Q: The target is an ANR family transcriptional regulator from Yersinia intermedia, possibly a single domain of it, and the binder is a 120-residue nanobody, numbered sequentially along its chain.

Target: MPESECDWWTSDYVALATQAAEKEQAGAWEEAFLQWDLAANSALLDMNRAWAQGRARFCRKRHAVLLRQAMYQQGRLHPVVM

Starting design: DVQLVESGGGLVQPGGSLRLSCAASGDTSGIDLTGWYRQAPGKQRELVATITSGSTAVYADSVKGRFTISRDNAKNTVYLQMNSLRPEDTAVYYCNAKVYLADDSVKQYWGQGTLVTVSS

Folding the sequences together gives this model.
Amino acid sequence: MPESECDWWTSDYVALATQAAEKEQAGAWEEAFLQWDLAANSALLDMNRAWAQGRARFCRKRHAVLLRQAMYQQGRLHPVVM
Amino acid sequence: DVQLVESGGGLVQPGGSLRLSCAASGDTSGIDLTGWYRQAPGKQRELVATITSGSTAVYADSVKGRFTISRDNAKNTVYLQMNSLRPEDTAVYYCNAKVYLADDSVKQYWGQGTLVTVSS
Repeated sequence: MPESECDWWTSDYVALATQAAEKEQAGAWEEAFLQWDLAANSALLDMNRAWAQGRARFCRKRHAVLLRQAMYQQGRLHPVVM
Repeated sequence: DVQLVESGGGLVQPGGSLRLSCAASGDTSGIDLTGWYRQAPGKQRELVATITSGSTAVYADSVKGRFTISRDNAKNTVYLQMNSLRPEDTAVYYCNAKVYLADDSVKQYWGQGTLVTVSS
């Protein structure tokens, strides 16, 4: 029984990863981070879990950058002091 | 390390409400996600709700519209407000915290659990 091949048919992975990719494509980085984490939790294959965790980290980092940029524009943060 | 302590479980009648708390202590600054999982006897542990440090949340379909996850960053505490409780919500509820590390691996921390019993 090829348990390692079950993600395609028997887990929520494909649906969750598809939703995560759609959020990522739309630039909704925090939502994408969360959706990639959900996909990772559902993954039965190690390769899918590792991929989803990597995408989750990427989306989290993009969100942090944009949050810092938004806070700078609102005057809540200042550029690095020289 | 992070320690998680759940509280707020108990016995409640169908249709009732409970609020669970998950207090985090230790090295909490790196926590990226905090969530609630539950495990009923004889069943696998399942996600109930999870929330980001930015307060974006998702829910299992079975609890949408009835449960609300929220956070109080000043107290390092995450809450699960459970309304319209049903017998099928009976389970041990576990708090989980995740830290995404630089190598893309994920470190997880679990509480010891709090029992919720929904019964007439």

How does the design sit?

A: It lies against a largely helical surface. Its CDR2 meets target Glu30, Phe33, Leu34 and Leu38, CDR1 reaches Phe33, Asp37 and Arg60, and CDR3 spans Phe33, Asp37 and the stretch from Gln53 to Arg57. Framework Tyr37 hydrogen-bonds to target Asn41. All structures and binding effects here come from computation, not measurement.

Q: In CDR2, Gly54 makes a backbone hydrogen bond to target Glu30. Could G54S boost binding?

A: No, predicted binding stays level. Serine also bonds to Glu30, so one link probably just substitutes for another. The starting design remains the incumbent, the best so far on which each mutant is built.

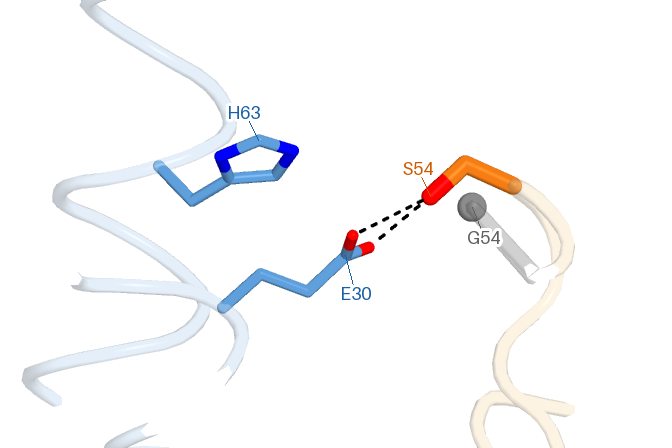
G54S near target Glu30 and His63, with the old side chain gray, the new one orange and target residues blue. Only one of the repeated predictions is pictured each time, with dashes for its possible hydrogen bonds; the discussion ignores those that don't recur across predictions.

Q: Neighboring Ser55 only grazes target Glu30. What's the effect of S55G?

A: Neutral, as predicted. Glycine makes no lasting contact, and the serine apparently had little to lose.

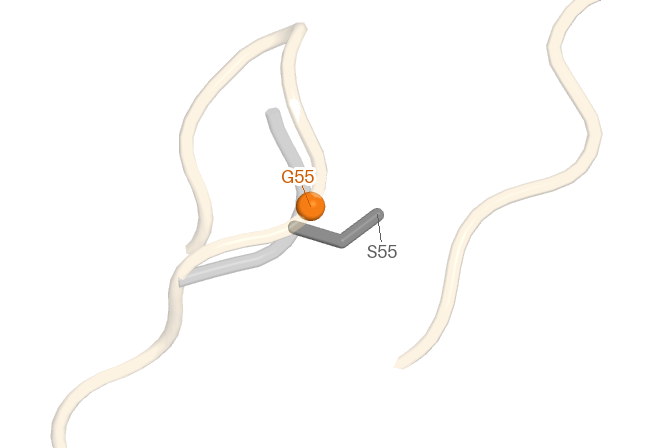
S55G, with no target residue close enough to draw.

Q: In CDR1, Asp32 touches target Phe33 and pairs with Arg60, while Leu33 contacts Phe33 and Asp37. In CDR3, Ala102 bonds through its backbone to target Arg57, and Asp104 forms a salt bridge with it. Does D32E/L33F/A102L/D104Y tend to improve or spoil binding?

A: It is predicted to spoil it badly, and no reliable pose emerges. Every side chain grows and an acid is lost, so crowding or a broken charge pair could be responsible, but no single replacement can be blamed.

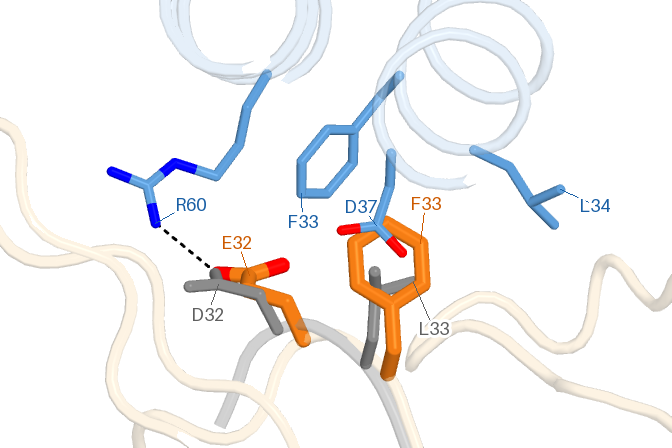
L33F and D32E with target Phe33, Leu34, Asp37 and Arg60.

Q: Tyr100 in CDR3 lies against target Phe33, Gln53, Ala56 and Arg57 and hydrogen-bonds to Asp37. Does Y100H outperform the incumbent?

A: No, it underperforms by far in the prediction. Histidine keeps the Asp37 bond and adds a backbone bond to Arg60, but packs only against Phe33. Binder Leu101 also loses its bond to target Arg57. The smaller ring probably covers too little surface.

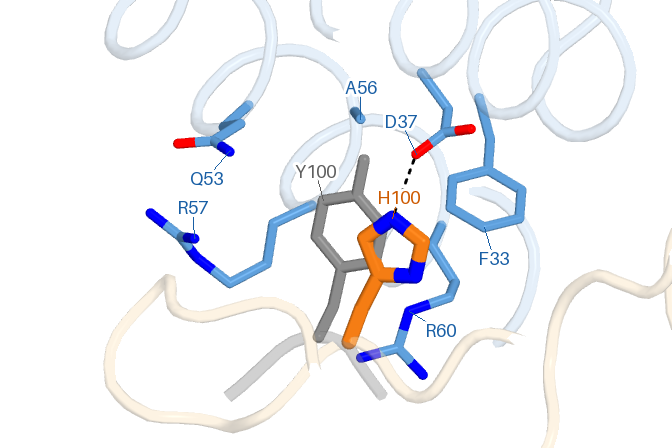
Y100H among target Phe33, Asp37, Gln53, Ala56, Arg57 and Arg60.

Q: Could Y100R, at that same broadly packed tyrosine, strengthen binding?

A: No, it is predicted to reduce binding sharply, and the binder has no dependable placement. A flexible cation seems a poor substitute for an aromatic ring, especially near target Arg57 and Arg60.

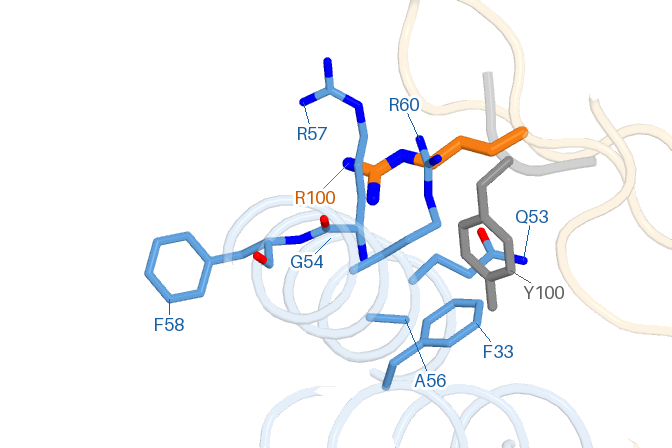
Y100R laid onto the earlier design's pose, near target Phe33, Arg57 and Arg60.

Q: Binder Ala102 holds target Arg57 through its backbone. What does A102S do?

A: The predicted effect is neutral. The bond survives, presumably because it doesn't involve the side chain. Binder Tyr100 gains a backbone bond to target Arg60, with no evident benefit.

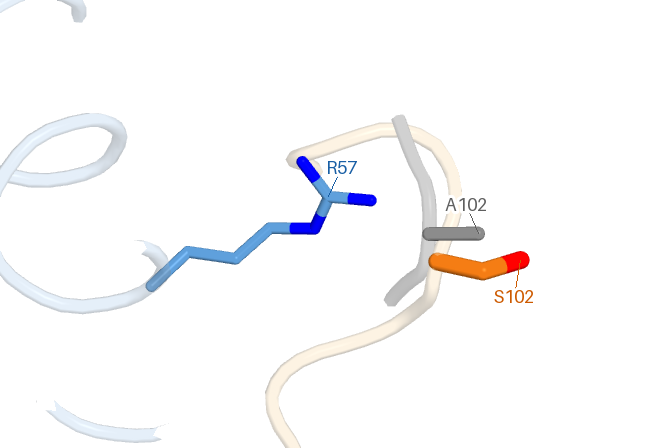
A102S beside target Arg57.

Q: Back at Ser55, on the fringe of target Glu30, does S55Y help or hurt?

A: It seems to do neither in the model. Tyrosine hardly reaches Glu30 either. With glycine also tolerated, this position probably lies outside the working interface.

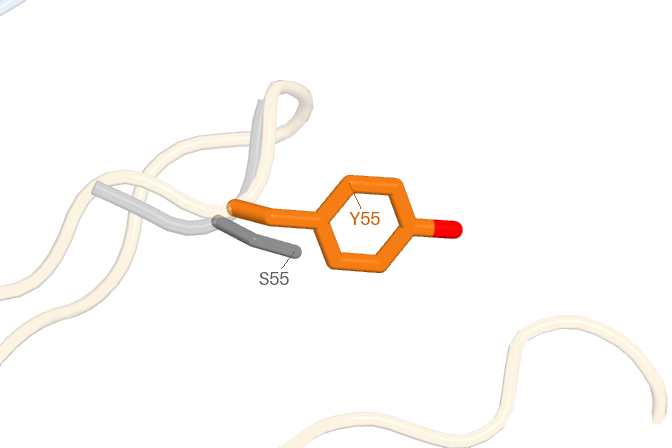
S55Y, with no target residue within drawing range.

Q: Thr56 in CDR2 rests against target Glu30 and hydrogen-bonds to it. Does T56V outperform the incumbent?

A: Yes, it is predicted to, and it becomes the incumbent. Valine gives up the bond but packs against both Glu30 and Glu31, while binder Leu33 gains contact with target Leu34. Valine has a methyl where threonine has a hydroxyl, so covering the glutamates' carbon stems may be worth more here than a polar link.

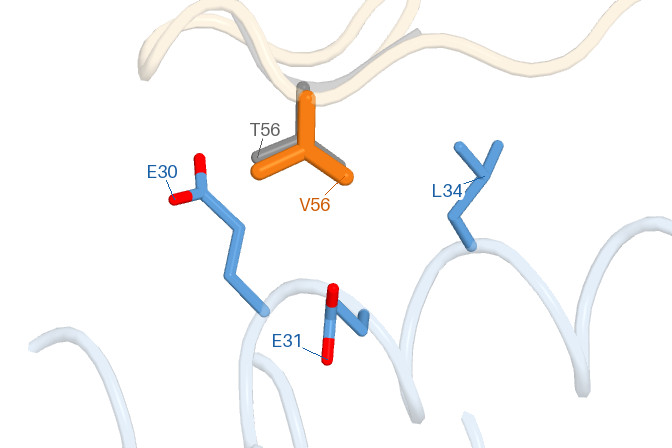
T56V with target Glu30, Glu31 and Leu34.

Q: Thr52 in CDR2 bonds to target Glu30 and nestles against Phe33 and Leu34. Could T52Q boost binding?

A: No, a large loss is expected, with no credible pose. Glutamine can hydrogen-bond too, but is probably too long for this close-fitting spot.

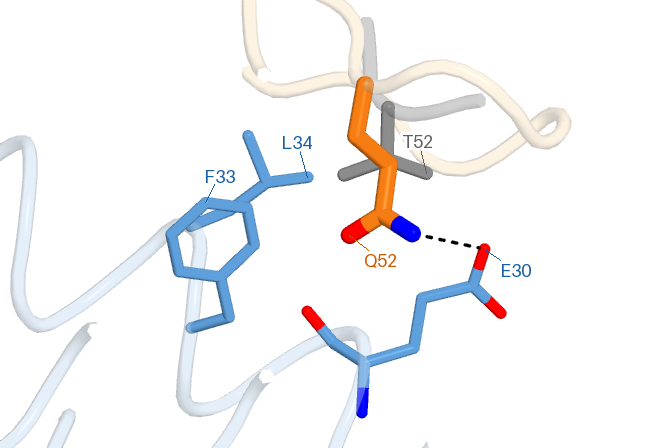
T52Q with target Glu30, Phe33 and Leu34.

Q: With Val56 in place, binder Gly54 still bonds to target Glu30 by its backbone. What's the effect of G54S now?

A: Negative, by prediction. Serine bonds to Glu30, but binder Val56 loses target Glu31. A replacement that was harmless earlier may now disturb the packing that valine brought.

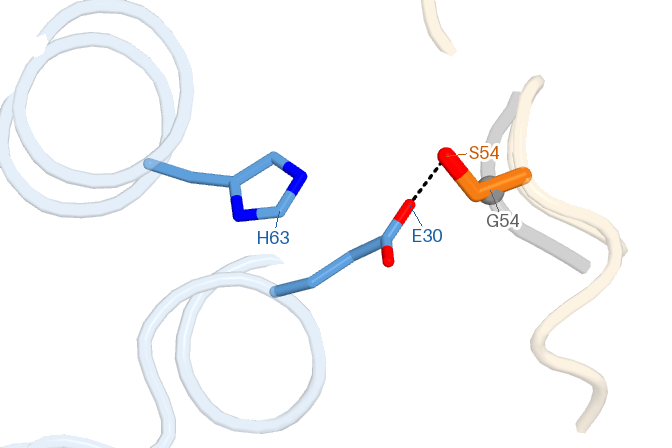
G54S near target Glu30 and His63.

Q: Val58 in CDR2 contacts target Leu34 and Leu38. Does V58A tend to improve or spoil binding?

A: It is predicted to improve it, and this mutant becomes the incumbent. Alanine keeps only Leu34. Binder Leu33 also loses target Leu34, and binder Lys98 loses its bond to target Asn41. A smaller side chain may let the loop settle more easily, but the contacts don't explain the gain.

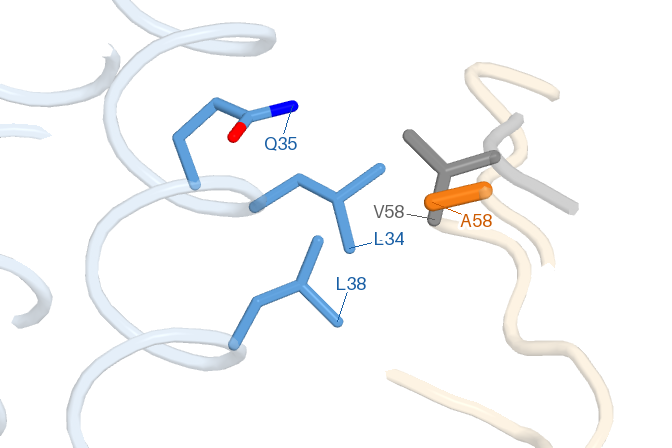
V58A with target Leu34, Gln35 and Leu38.

Q: Binder Asp32 pairs with target Arg60, Ser55 and Ala57 skim target Glu30 and Leu34 respectively, and Tyr100 stretches from target Phe33 to Arg60. Does D32Y/S55Y/A57V/Y100K beat the incumbent?

A: No, it is predicted to fall far behind, without a trustworthy pose. S55Y alone was neutral earlier. Losing the salt bridge and the ring at 100 are plausible causes, though these replacements aren't separated.

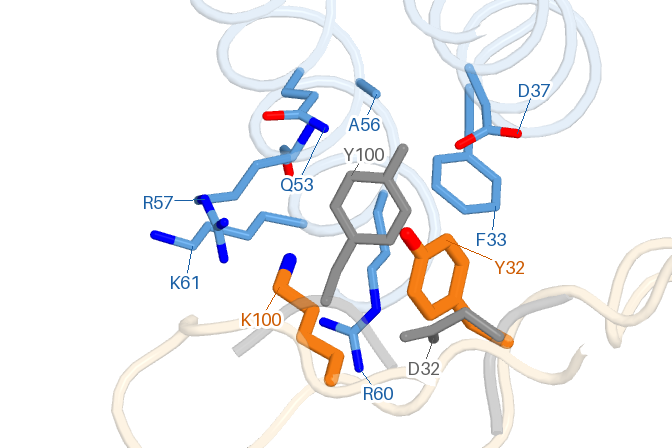
Y100K and D32Y laid onto the earlier design's pose, near target Phe33, Asp37, Arg57 and Arg60.

Q: The incumbent now has both Val56 and Ala58. Could G54S, at the glycine whose backbone bonds to target Glu30, boost binding here?

A: No, it is predicted to reduce binding. Serine again bonds to Glu30 while binder Val56 slips off target Glu31, which supports the idea that the two positions influence each other.

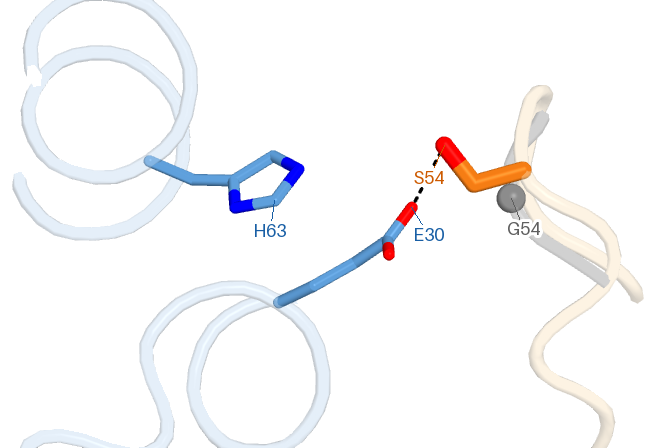
G54S beside target Glu30 and His63.

Q: Binder Tyr100 touches target Phe33, Asp37, Gln53, Ala56, Arg57 and Arg60. What's the effect of Y100A?

A: Strongly negative in the prediction, with no settled pose. A methyl group can hardly cover that surface, which suggests the large ring is an anchor.

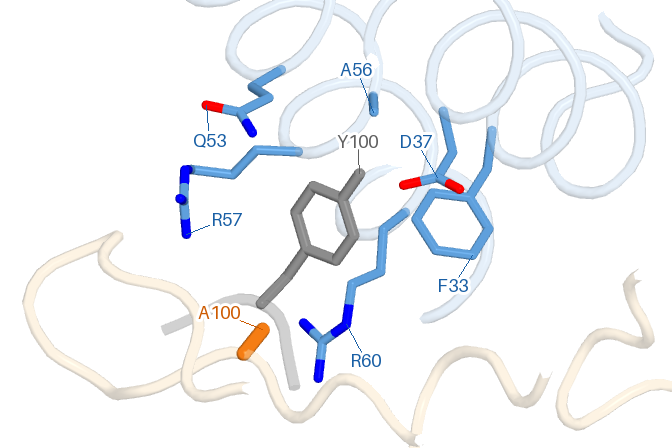
Y100A laid onto the earlier design's pose, near target Phe33, Asp37, Arg57 and Arg60.

Q: Binder Ala102 now only brushes target Arg57. Does A102P help or hurt?

A: Neither, it seems, as modelled. Proline restores the backbone bond to Arg57 without a clear gain. Like serine, it suggests some freedom in this side chain.

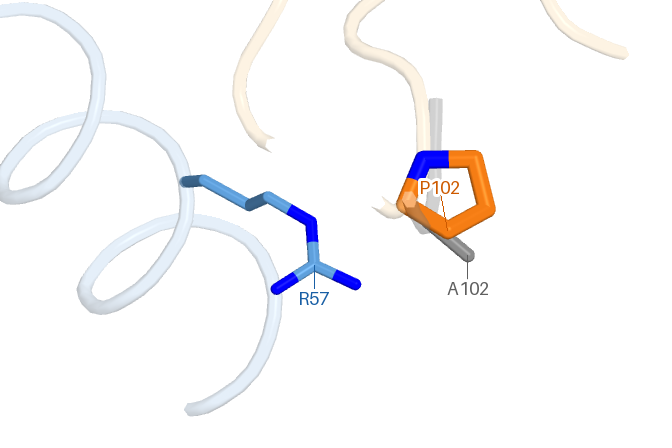
A102P beside target Arg57.

Q: Gly30 in CDR1 has no steady contact, binder Thr52 and Gly54 bond to target Glu30, and Tyr100 covers the patch around target Phe33. Does G30S/T52S/G54S/Y100W outperform the incumbent?

A: Yes, it is predicted to, and all four replacements carry forward. Ser30 stays clear of the target. Ser52 and Ser54 both bond to Glu30, and Ser52 keeps Leu34 but leaves Phe33. Trp100 packs against Phe33 and Arg60, without tyrosine's bond to Asp37. Binder Leu33, Tyr37 and Leu47 gain packing on target Leu34, Asn41 and Leu38 respectively, while binder Leu101 and Val106 lose contacts.

The large ring may suit Phe33 and the flat face of Arg60, and the smaller residue at 52 may make room for Ser54, which was unfavorable alone on this incumbent. No replacement can be credited individually.

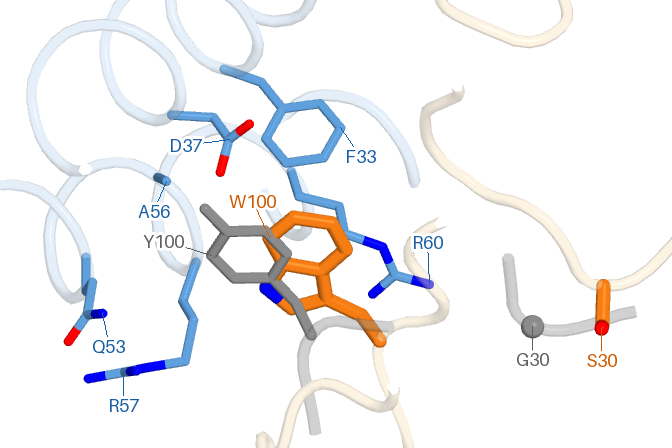
Y100W and G30S, with target Phe33, Asp37, Arg57 and Arg60.

Q: Binder Ser54 hydrogen-bonds to target Glu30. Could S54K boost binding?

A: No, it is expected to weaken it greatly. Lysine lies against Glu30 but forms neither a hydrogen bond nor a salt bridge. Opposite charge is evidently not enough, and the site probably needs a short residue, as glycine and serine both make the bond.

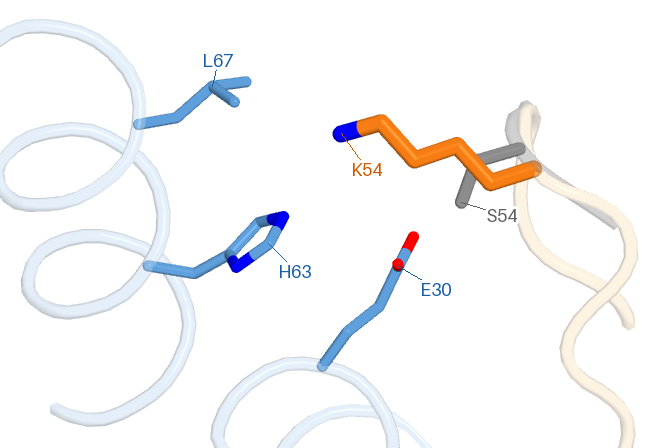
S54K with target Glu30, His63 and Leu67.

Q: Tyr59 in CDR2 lightly touches target Leu16 and Leu38. What's the effect of Y59H?

A: Neutral, as computed. Histidine just grazes Leu38, and binder Ser52 loses its packing on target Leu34. Position 59 seems too peripheral for this change to matter.

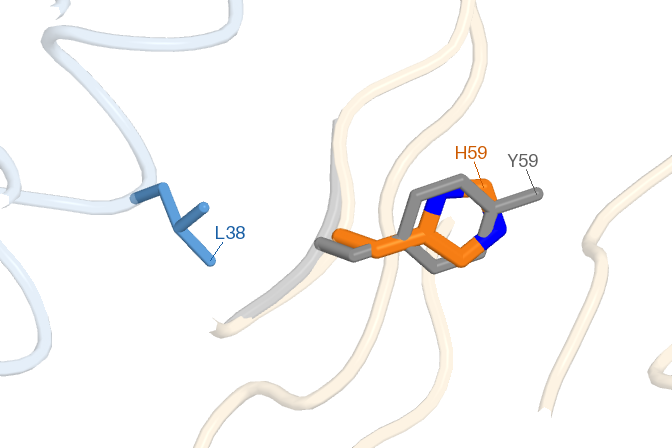
Y59H beside target Leu38.

Q: Lys98 in CDR3 forms a salt bridge with target Asp37. Does K98Y tend to improve or spoil binding?

A: It is predicted to spoil it severely, leaving no convincing pose. Tyrosine cannot balance the aspartate's charge, and its ring may also crowd the site.

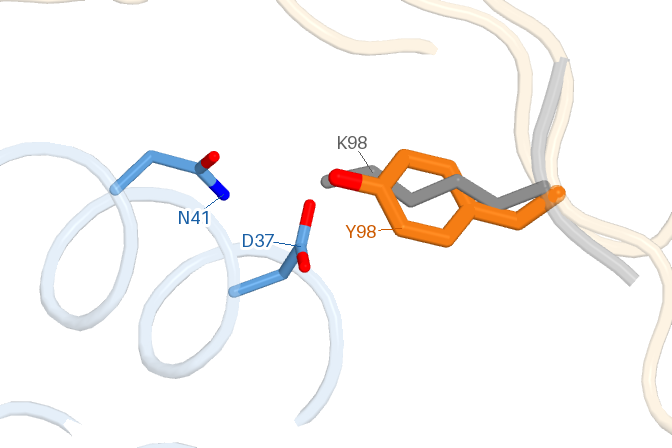
K98Y laid onto the earlier design's pose, near target Asp37 and Asn41.

Q: Which design is best overall?

A: The one carrying G30S/T52S/G54S/T56V/V58A/Y100W. It is predicted to bind far better than the start, with a confidently modelled interface.

Final design: DVQLVESGGGLVQPGGSLRLSCAASGDTSSIDLTGWYRQAPGKQRELVATISSSSVAAYADSVKGRFTISRDNAKNTVYLQMNSLRPEDTAVYYCNAKVWLADDSVKQYWGQGTLVTVSS

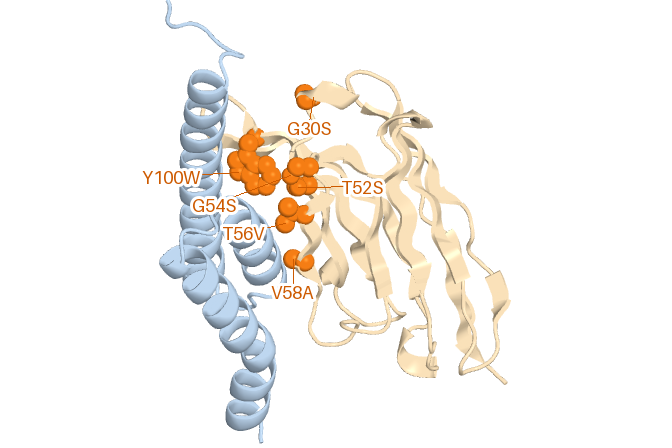
The final complex, with the target pale blue, the binder pale orange and side chains that differ from the start as orange spheres.

Q: What does this target want from a binder?

A: The predictions favor a large aromatic at binder position 100, against target Phe33 and Arg60, and lysine at 98, paired with target Asp37. In CDR2 they favor short residues at 52 and 54 that hydrogen-bond to target Glu30, valine at 56 across Glu30, Glu31 and Leu34, and alanine at 58 against Leu34.

Other contacts look worth keeping, though none is tested alone. Binder Asp32 and Asp104 pair with target Arg60 and Lys61 respectively, and binder Leu33 lies against target Phe33, Leu34 and Asp37. From the framework, Tyr37 and Leu47 meet target Asn41, while Asp61 and Lys64 bond to target Gln19.

Binder positions 55, 59 and 102 tolerate the single replacements tried. The predictions argue against long side chains at 52 or 54, small or basic ones at 100, and trading the charge at 98 for a ring. They also caution that serine at 54 depends on the replacements that accompany it.